# Nanobody variants against a bacterial plasmid stabilization protein

Target, a bacterial plasmid stabilization protein or one domain of it: MIISYSKTFEKKFSRYDKKLQEKIFQAIQNLPDGDVKKLTGNDIPPIYRMRVSKYRILFHMNEEEIKILKVDSRGDVYK

Starting binder, a 126-residue nanobody (VHH): QVQLVESGGALVQPGGSLRLSCAASGFTSNYFAMRWYRQAPGKEREWVAAIFLSDGGTTYEDSVKGRFTISRDDARNTVYLQMNSLKPEDTAVYYCAARDATLDPVTRILTLKDHWGQGTQVTVSS

The two are predicted to dock like this:
């Protein structure tokens, strides 16, 4: 399983404090397990959402790869 | 060579408790997390709990939160799963896994690799 990160994610993630970064990174390393839900829609590959505290992380996933797309607070991550 | 051996599986009544153990040998310092999975007959294997070796942080699948506790004894290279308030739905073969996570500092690609034990049977029956 390979996990890669979008530039959008990296920009936002880099602005969070160290404690929050560590918590988010632990949750990412636990993927595809954790508080994960597949979002409705016809995206290919499908888009998933993981909850970490008040934050949401969007990602693509197939059997071999996960691409982390965005991170933000609940409402803002969908913009 | 990393080897994981689960033990402690048994037949218990609903509402009972059971503690599973996962002994690791050949362990290297590059393991990031220890994890429990389970597989019920005719179903896919599902994740149950994880403990991270860096800070001892834990996370749980929703259906076991408050009932199961994952813990670690560094001195014995052993991870435990304490299962309380057991239900018939918890009947499964329980697997221990060690997760190795490697981050490439240039590409920032994170590679995950799991090593699996052979499993221990837990049966919850009225």
């Amino acid at each position: 399983m390979i996990i890669s990160y979008s530039k959008t994610f990296e920009k936002k993630f880099s602005r969070y404090d160290k404690k929050l970064q560590e918590k988010i990174f632990q949750a990412i390393q636990n993927l595809p397990d954790g508080d994960v839900k597949k979002l409705t829609g016809n995206d290919i590959p499908p888009i998933y959402r993981m909850r970490v505290s008040k934050y949401r992380i969007l990602f693509h996933m197939n059997e071999e790869e996960i691409k982390i797309l965005k991170v933000d607070s609940r409402g803002d991550v969908y913009k | 060579q990393v080897q994981l051996v689960e033990s402690g599986g048994a037949l218990v009544q609903p509402g009972g408790s059971l503690r599973l153990s996962c002994a690791a040998s050949g362990f290297t310092s590059n393991y990031f997390a220890m994890r429990w999975y389970r597989q019920a007959p005719g179903k896919e294997r599902e994740w149950v709990a994880a403990i991270f070796l860096s800070d001892g942080g834990t996370t749980y699948e929703d259906s076991v939160k408050g009932r199961f506790t994952i813990s670690r004894d560094d001195a014995r290279n052993t991870v435990y799963l304490q299962m309380n308030s057991l239900k018939p739905e918890d009947t499964a073969v329980y697997y221990c896994a060690a997760r190795d996570a490697t981050l490439d500092p240039v590409t920032r690609i994170l590679t995950l690799k799991d090593h699996w034990g052979q499993g221990t049977q837990v049966t919850v029956s009225s």

The site on the target includes strand residues Met1, Ile2, Ile3 and Tyr5, helical residues Glu10, Phe25, Gln26, Ile28, Gln29 and Asn30, and the loop from Leu31 to Gly34. Numbering is sequential along each chain and follows no antibody scheme.

All structures and binding effects here are computed, and none is measured. Each variant makes its swaps in the working design, the best binder up to that point.

## 1. p.Ile109Trp

Ile109 in CDR3 rests against target Ile2. After p.Ile109Trp, the binder is predicted to hold the target more loosely than the working design does. No reliable pose emerges, but the bulky indole may fit poorly beside the target strand. Ile109 stays.

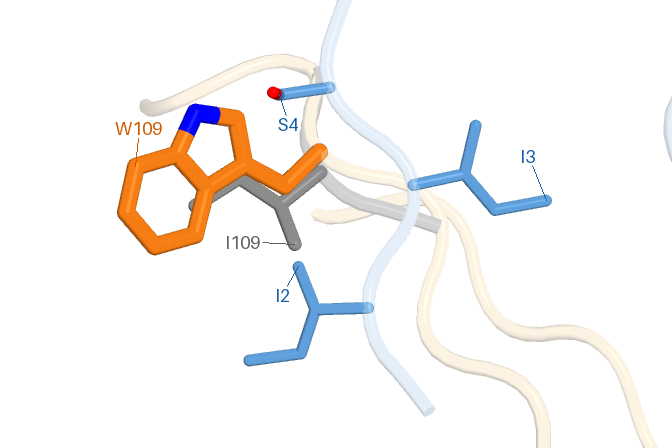
The p.Ile109Trp swap beside target Ile2, Ile3 and Ser4, with the old side chain gray, the new one orange and target residues blue. Only one of the repeated predictions is pictured each time, with dashes for its possible hydrogen bonds; the text goes by what most predictions agree on, which may be fewer bonds.

## 2. p.Thr59Pro

Thr59 in CDR2 only grazes target Asn30. In the p.Thr59Pro variant, the modelled interaction weakens, and the binder's placement is uncertain. Proline removes a backbone NH and restricts the chain, so the cost may lie in the nanobody's own shape. The swap is dropped.

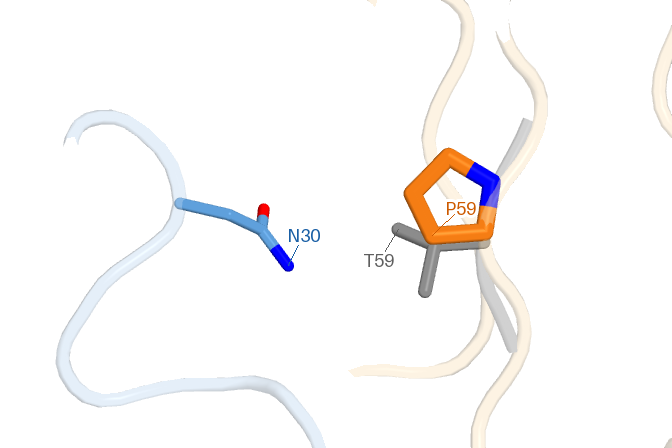
The p.Thr59Pro swap beside target Asn30.

## 3. p.Phe32Ile/p.Arg35Asp

In CDR1, Phe32 lies against target Gln29, while Arg35 hydrogen-bonds to target Asn30 and forms a salt bridge with target Asp33. The predicted outcome for the pair is a loss of affinity, with no dependable pose. Aspartate would plausibly repel target Asp33, though the two swaps' effects cannot be separated. Neither is kept.

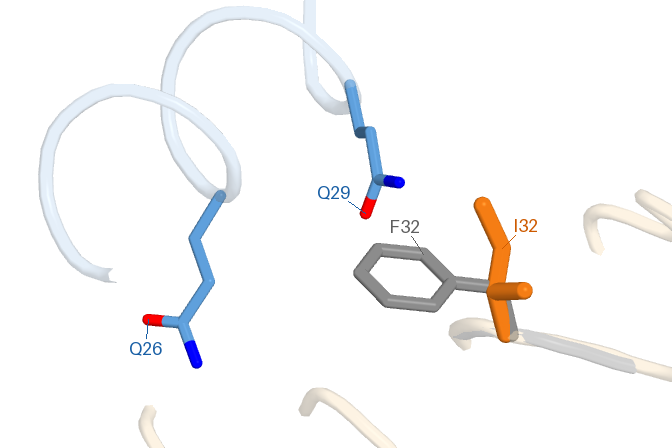
The p.Phe32Ile swap, overlaid on the earlier design's pose, with target Gln26 and Gln29.

## 4. p.Arg99His/p.Arg108Lys

In CDR3, Arg99 hydrogen-bonds to the backbone of target Gln29 and Leu31, and Arg108 forms a salt bridge with target Glu10. Computed binding deteriorates against the working design, and the new contacts cannot be assigned. Both replacements are shorter and lack arginine's guanidinium group, so either may miss its partner. Both arginines stay.

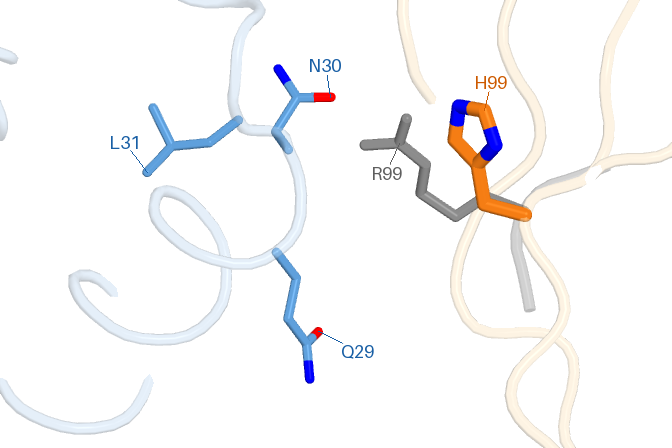
The p.Arg99His swap, overlaid on the earlier design's pose, with target Gln29, Asn30 and Leu31.

## 5. p.Arg99Tyr/p.Thr111Met

This variant replaces Arg99, which bonds to the target backbone, and CDR3's Thr111, which brushes target Met1 and Ile2. The pair seems unfavorable to predicted binding and gives no trustworthy pose. Tyrosine probably cannot reproduce arginine's bonds to backbone carbonyls, although the methionine may also contribute. The working design is unchanged.

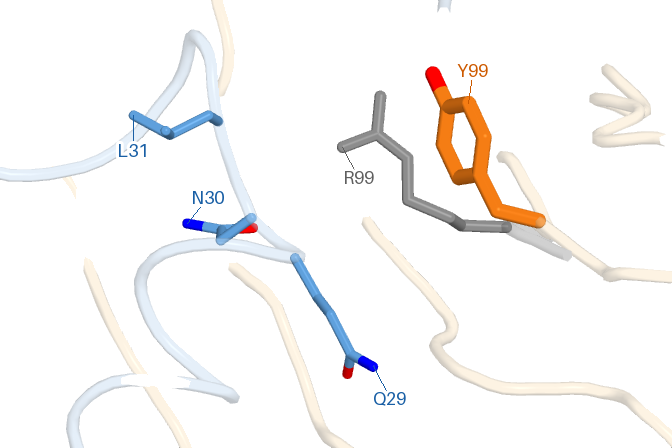
The p.Arg99Tyr swap, overlaid on the earlier design's pose, with target Gln29, Asn30 and Leu31.

## 6. p.Phe32Leu

Here binder Phe32, which leans on target Gln29, changes alone. After p.Phe32Leu, the binder is expected to grip more loosely than the working design, and its pose is unsettled. Leucine keeps the hydrophobic character, which suggests that this alone is not enough beside the target's glutamine. The swap is set aside.

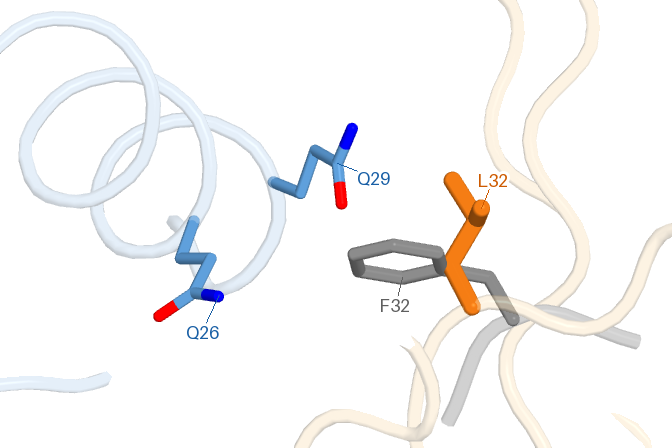
The p.Phe32Leu swap beside target Gln26 and Gln29.

## 7. p.Phe52Glu

Phe52 in CDR2 covers target Gln26 and Asn30. In the p.Phe52Glu variant, the predicted interaction is weaker, with no clear docking position. A carboxylate is costly to shield from water and is probably a poor substitute for a flat ring against this helix. Phe52 remains.

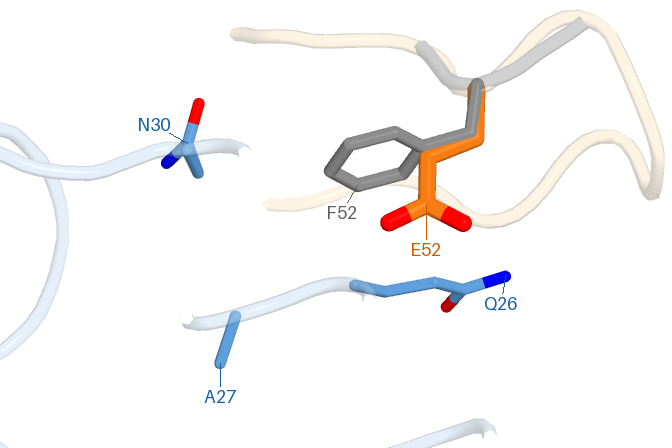
The p.Phe52Glu swap, overlaid on the earlier design's pose, with target Gln26, Ala27 and Asn30.

## 8. p.Ala33Gln

Ala33 in CDR1 has no consistent contact with the target. For p.Ala33Gln, the predicted outcome is a large gain of affinity, and the variant becomes the working design.

Gln33 lightly touches target Gln29 and Asn30, while framework Tyr37 loses its hydrogen bond to target Asp33. A longer, polar side chain may suit the amide-rich end of the helix, but these light contacts do not explain the size of the gain.

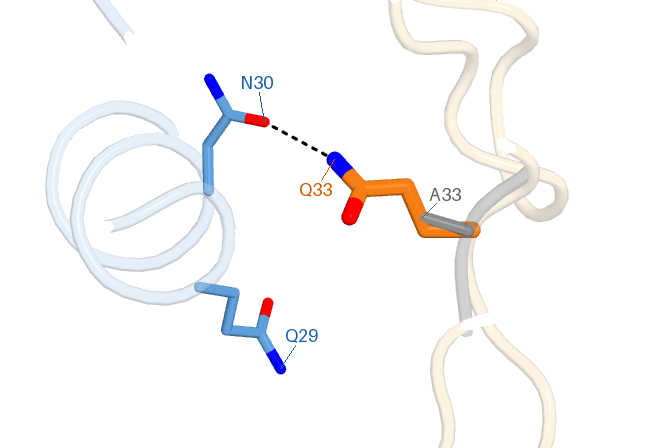
The p.Ala33Gln swap beside target Gln29 and Asn30.

## 9. p.Phe52Tyr

Binder Phe52 now sits against target Gln26 and Gln29. With p.Phe52Tyr, modelled binding holds about steady. Tyr52 still lies on target Gln26 and hydrogen-bonds to its backbone, but the packing on target Gln29 is gone. These changes may roughly cancel, and the working design keeps Phe52.

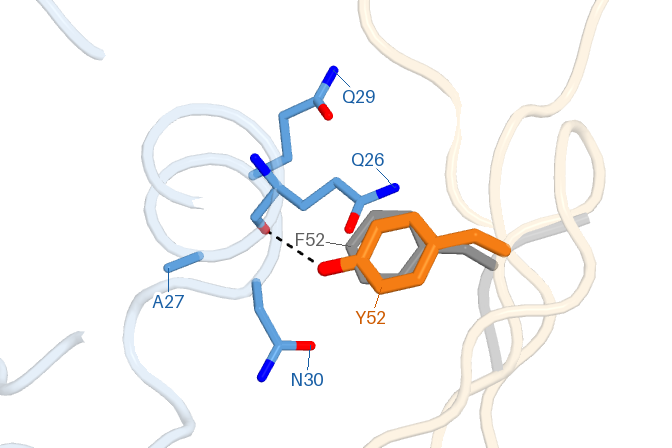
The p.Phe52Tyr swap beside target Gln26, Ala27, Gln29 and Asn30.

## 10. p.Phe52Gln/p.Ser54Asn

In CDR2, Phe52 contacts target Gln26 and Gln29, and Ser54 just reaches target Gln26. Placed in the working design, the pair appears unfavorable to computed binding. Both new residues merely skim target Gln26. Loss of the ring would fit the other results at position 52, though Asn54 may share the cost. Neither swap is carried forward.

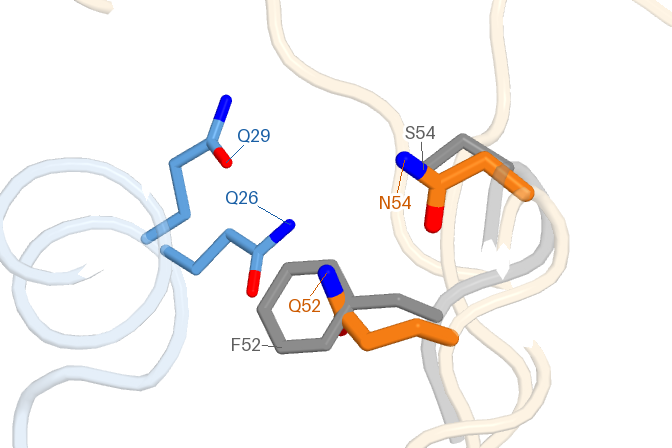
The p.Phe52Gln/p.Ser54Asn swaps beside target Gln26 and Gln29.

## 11. p.Ser54Lys/p.Leu110Ile

Binder Ser54 grazes target Gln26. Leu110 in CDR3 makes a backbone-to-backbone hydrogen bond with target Ile3 and nestles against target Ile3 and Phe25. After both swaps, the binder is predicted to hold on far more loosely than the working design.

Lys54 finds no lasting partner. Ile110 keeps the backbone bond but packs against target Tyr5 instead. Binder Arg108 also loses its salt bridge to target Glu10, and binder Leu112 its contact with target Gln29. This suggests that CDR3 sits less well, without showing which swap is responsible. Both are dropped.

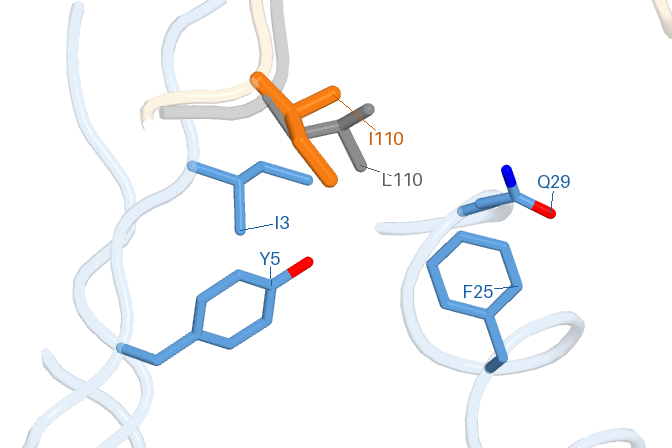
The p.Leu110Ile swap beside target Ile3, Tyr5, Phe25 and Gln29.

## 12. p.Leu110Glu

The side chain of binder Leu110 meets the hydrophobic target residues Ile3 and Phe25. In the p.Leu110Glu variant, the computed interaction weakens. Glu110 keeps the backbone bond and the contact with target Phe25, and adds hydrogen bonds to target Tyr5 and Gln29, but no longer packs against target Ile3. The new bonds probably do not repay the lost packing and the cost of placing a charge in an oily patch. Leu110 stays.

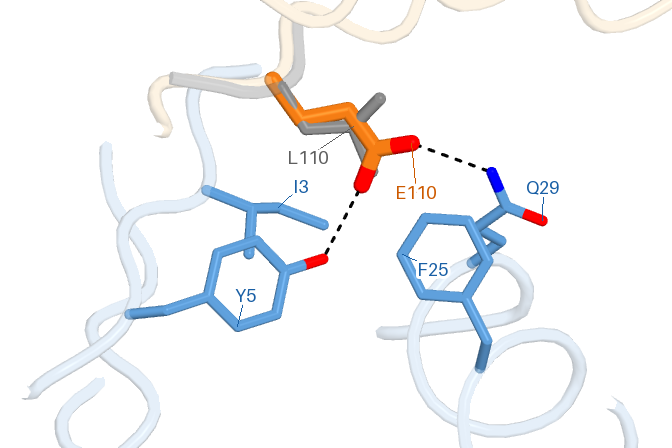
The p.Leu110Glu swap beside target Ile3, Tyr5, Phe25 and Gln29.

## 13. p.Arg35Tyr

Binder Arg35 hydrogen-bonds to target Asn30 and pairs its charge with target Asp33. The prediction for p.Arg35Tyr is a large loss of affinity. The binder adopts a different pose, with Tyr35 in faint contact with target Ser14 and Gln21. Neutral tyrosine cannot form the salt bridge, which likely helps anchor the original pose. Arg35 is retained.

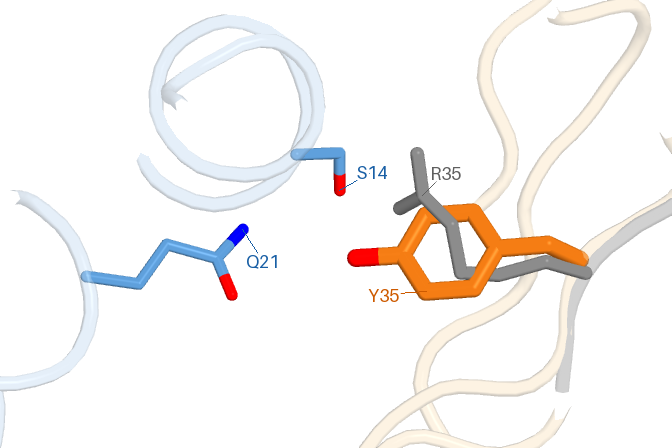
The p.Arg35Tyr swap, with the old binder overlaid on the new pose, near target Ser14 and Gln21.

## 14. p.Leu110Ile

Binder Leu110, seated on target Ile3 and Phe25, now changes to isoleucine alone. Predicted binding deteriorates, so the working design stands.

Ile110 keeps the backbone bond and lies against target Tyr5 and Phe25, but its packing on target Ile3 is lost, as is binder Leu112's on target Gln29. Isoleucine branches closer to the backbone and probably fills this space less well. The loss is milder than in variant 11, suggesting that Lys54 adds a cost there.

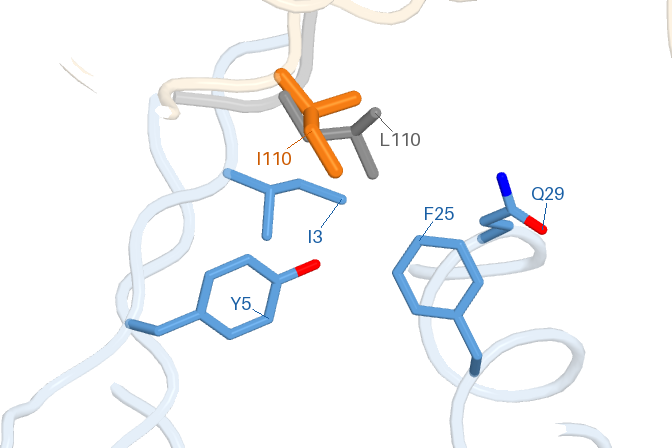
The p.Leu110Ile swap with target Ile3, Tyr5, Phe25 and Gln29.

## 15. p.Leu103Phe

Leu103 in CDR3 makes no persistent target contact. Placed in the working design, p.Leu103Phe seems favorable to predicted binding, and it is carried forward. Phe103 just reaches target Tyr5. The larger ring may extend the hydrophobic edge of the interface, though so light a contact is only a partial explanation.

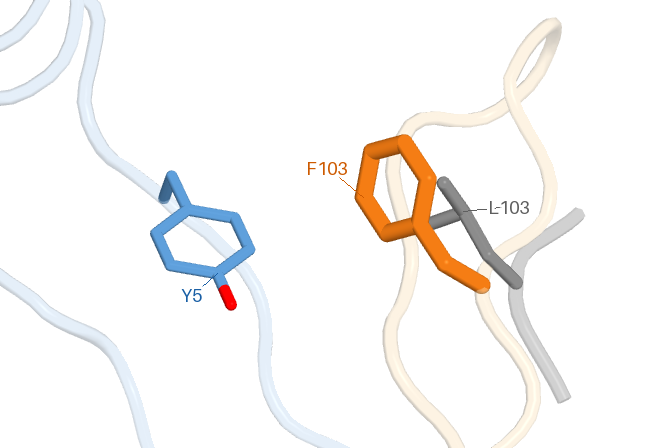
The p.Leu103Phe swap beside target Tyr5.

## 16. p.Leu112Pro

Leu112 in CDR3 bonds backbone to backbone with target Met1 and rests on target Met1, Ile3 and Gln29. After p.Leu112Pro, the binder is expected to hold the target far more loosely, and no credible pose is found. Proline lacks a backbone NH and suits strands poorly, so it likely disrupts both the pairing and the packing. Leu112 stays.

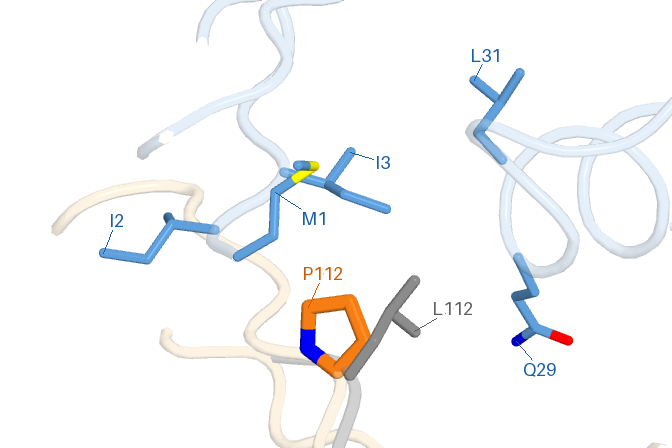
The p.Leu112Pro swap beside target Met1, Ile2, Ile3, Gln29 and Leu31.

## 17. p.Tyr31Thr/p.Phe32Asn

In CDR1, Tyr31 lies against target Phe25, while Phe32 by now has no regular target contact. In this double variant, the modelled interaction strengthens, and both swaps join the working design.

Thr31 makes no stable contact, but Asn32 hydrogen-bonds to target Gln29. That bond, which the earlier leucine and isoleucine side chains cannot offer, may outweigh the lost packing. However, neither swap is tested alone, and the surrounding design has changed since those variants.

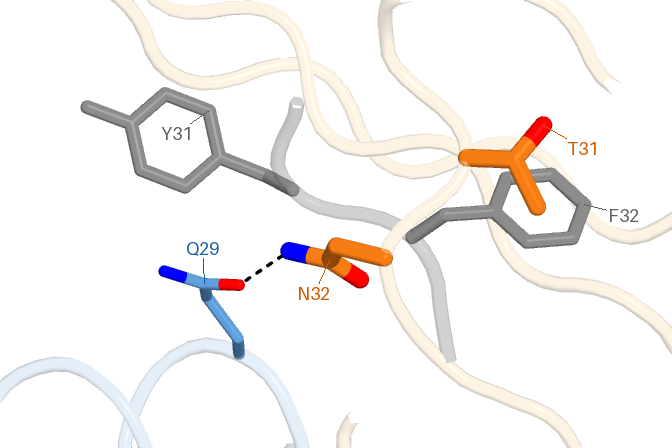
The p.Tyr31Thr/p.Phe32Asn swaps, with the old binder overlaid on the new pose, near target Gln29.

## 18. p.Lys113Tyr

Lys113 in CDR3 has no sustained contact with the target. For p.Lys113Tyr, the predicted outcome is essentially unchanged affinity. Tyr113 does not engage the target either, which probably explains the indifference. Lys113 remains.

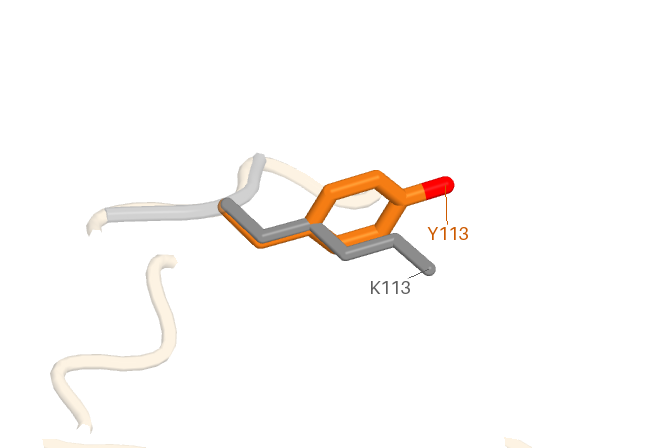
The p.Lys113Tyr swap, with no target residue near enough to draw.

## The final design

The best design overall is variant 17, which carries p.Tyr31Thr/p.Phe32Asn/p.Ala33Gln/p.Leu103Phe and is predicted to bind far better than the start.

Final sequence: QVQLVESGGALVQPGGSLRLSCAASGFTSNTNQMRWYRQAPGKEREWVAAIFLSDGGTTYEDSVKGRFTISRDDARNTVYLQMNSLKPEDTAVYYCAARDATFDPVTRILTLKDHWGQGTQVTVSS

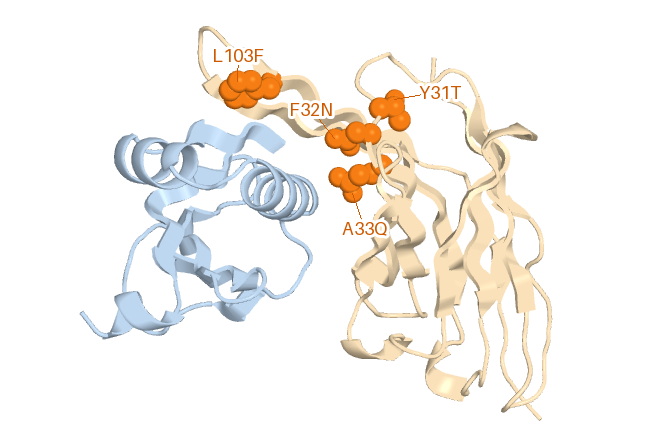
The whole final complex, with the target pale blue, the binder pale orange and the side chains that differ from the start as orange spheres.

## What this target wants from a binder

Along the target strand, the predictions favor a CDR3 that pairs backbone to backbone with target Met1 and Ile3. Binder Leu110 fits against target Ile3, Tyr5 and Phe25, and binder Leu112 against target Ile3 and Gln29. Nearby, binder Arg108 meets target Glu10, and phenylalanine is preferred to leucine at binder position 103.

Around the end of the helix, they favor polar partners. Binder Arg35 engages target Asn30 and Asp33, while binder Asn32, Gln33 and Arg99 hydrogen-bond to target Gln29. Gln33 brings the largest predicted gain, whereas Thr31, Asn32, Arg99 and Arg108 are tested only in paired swaps. Binder position 52 is best served by an aromatic ring over target Gln26, either phenylalanine or tyrosine.

The predictions argue against proline at binder positions 59 or 112, tryptophan at 109, leucine at 32, isoleucine at 110, glutamate at 52 or 110, and any swap that gives up Arg35's salt bridge.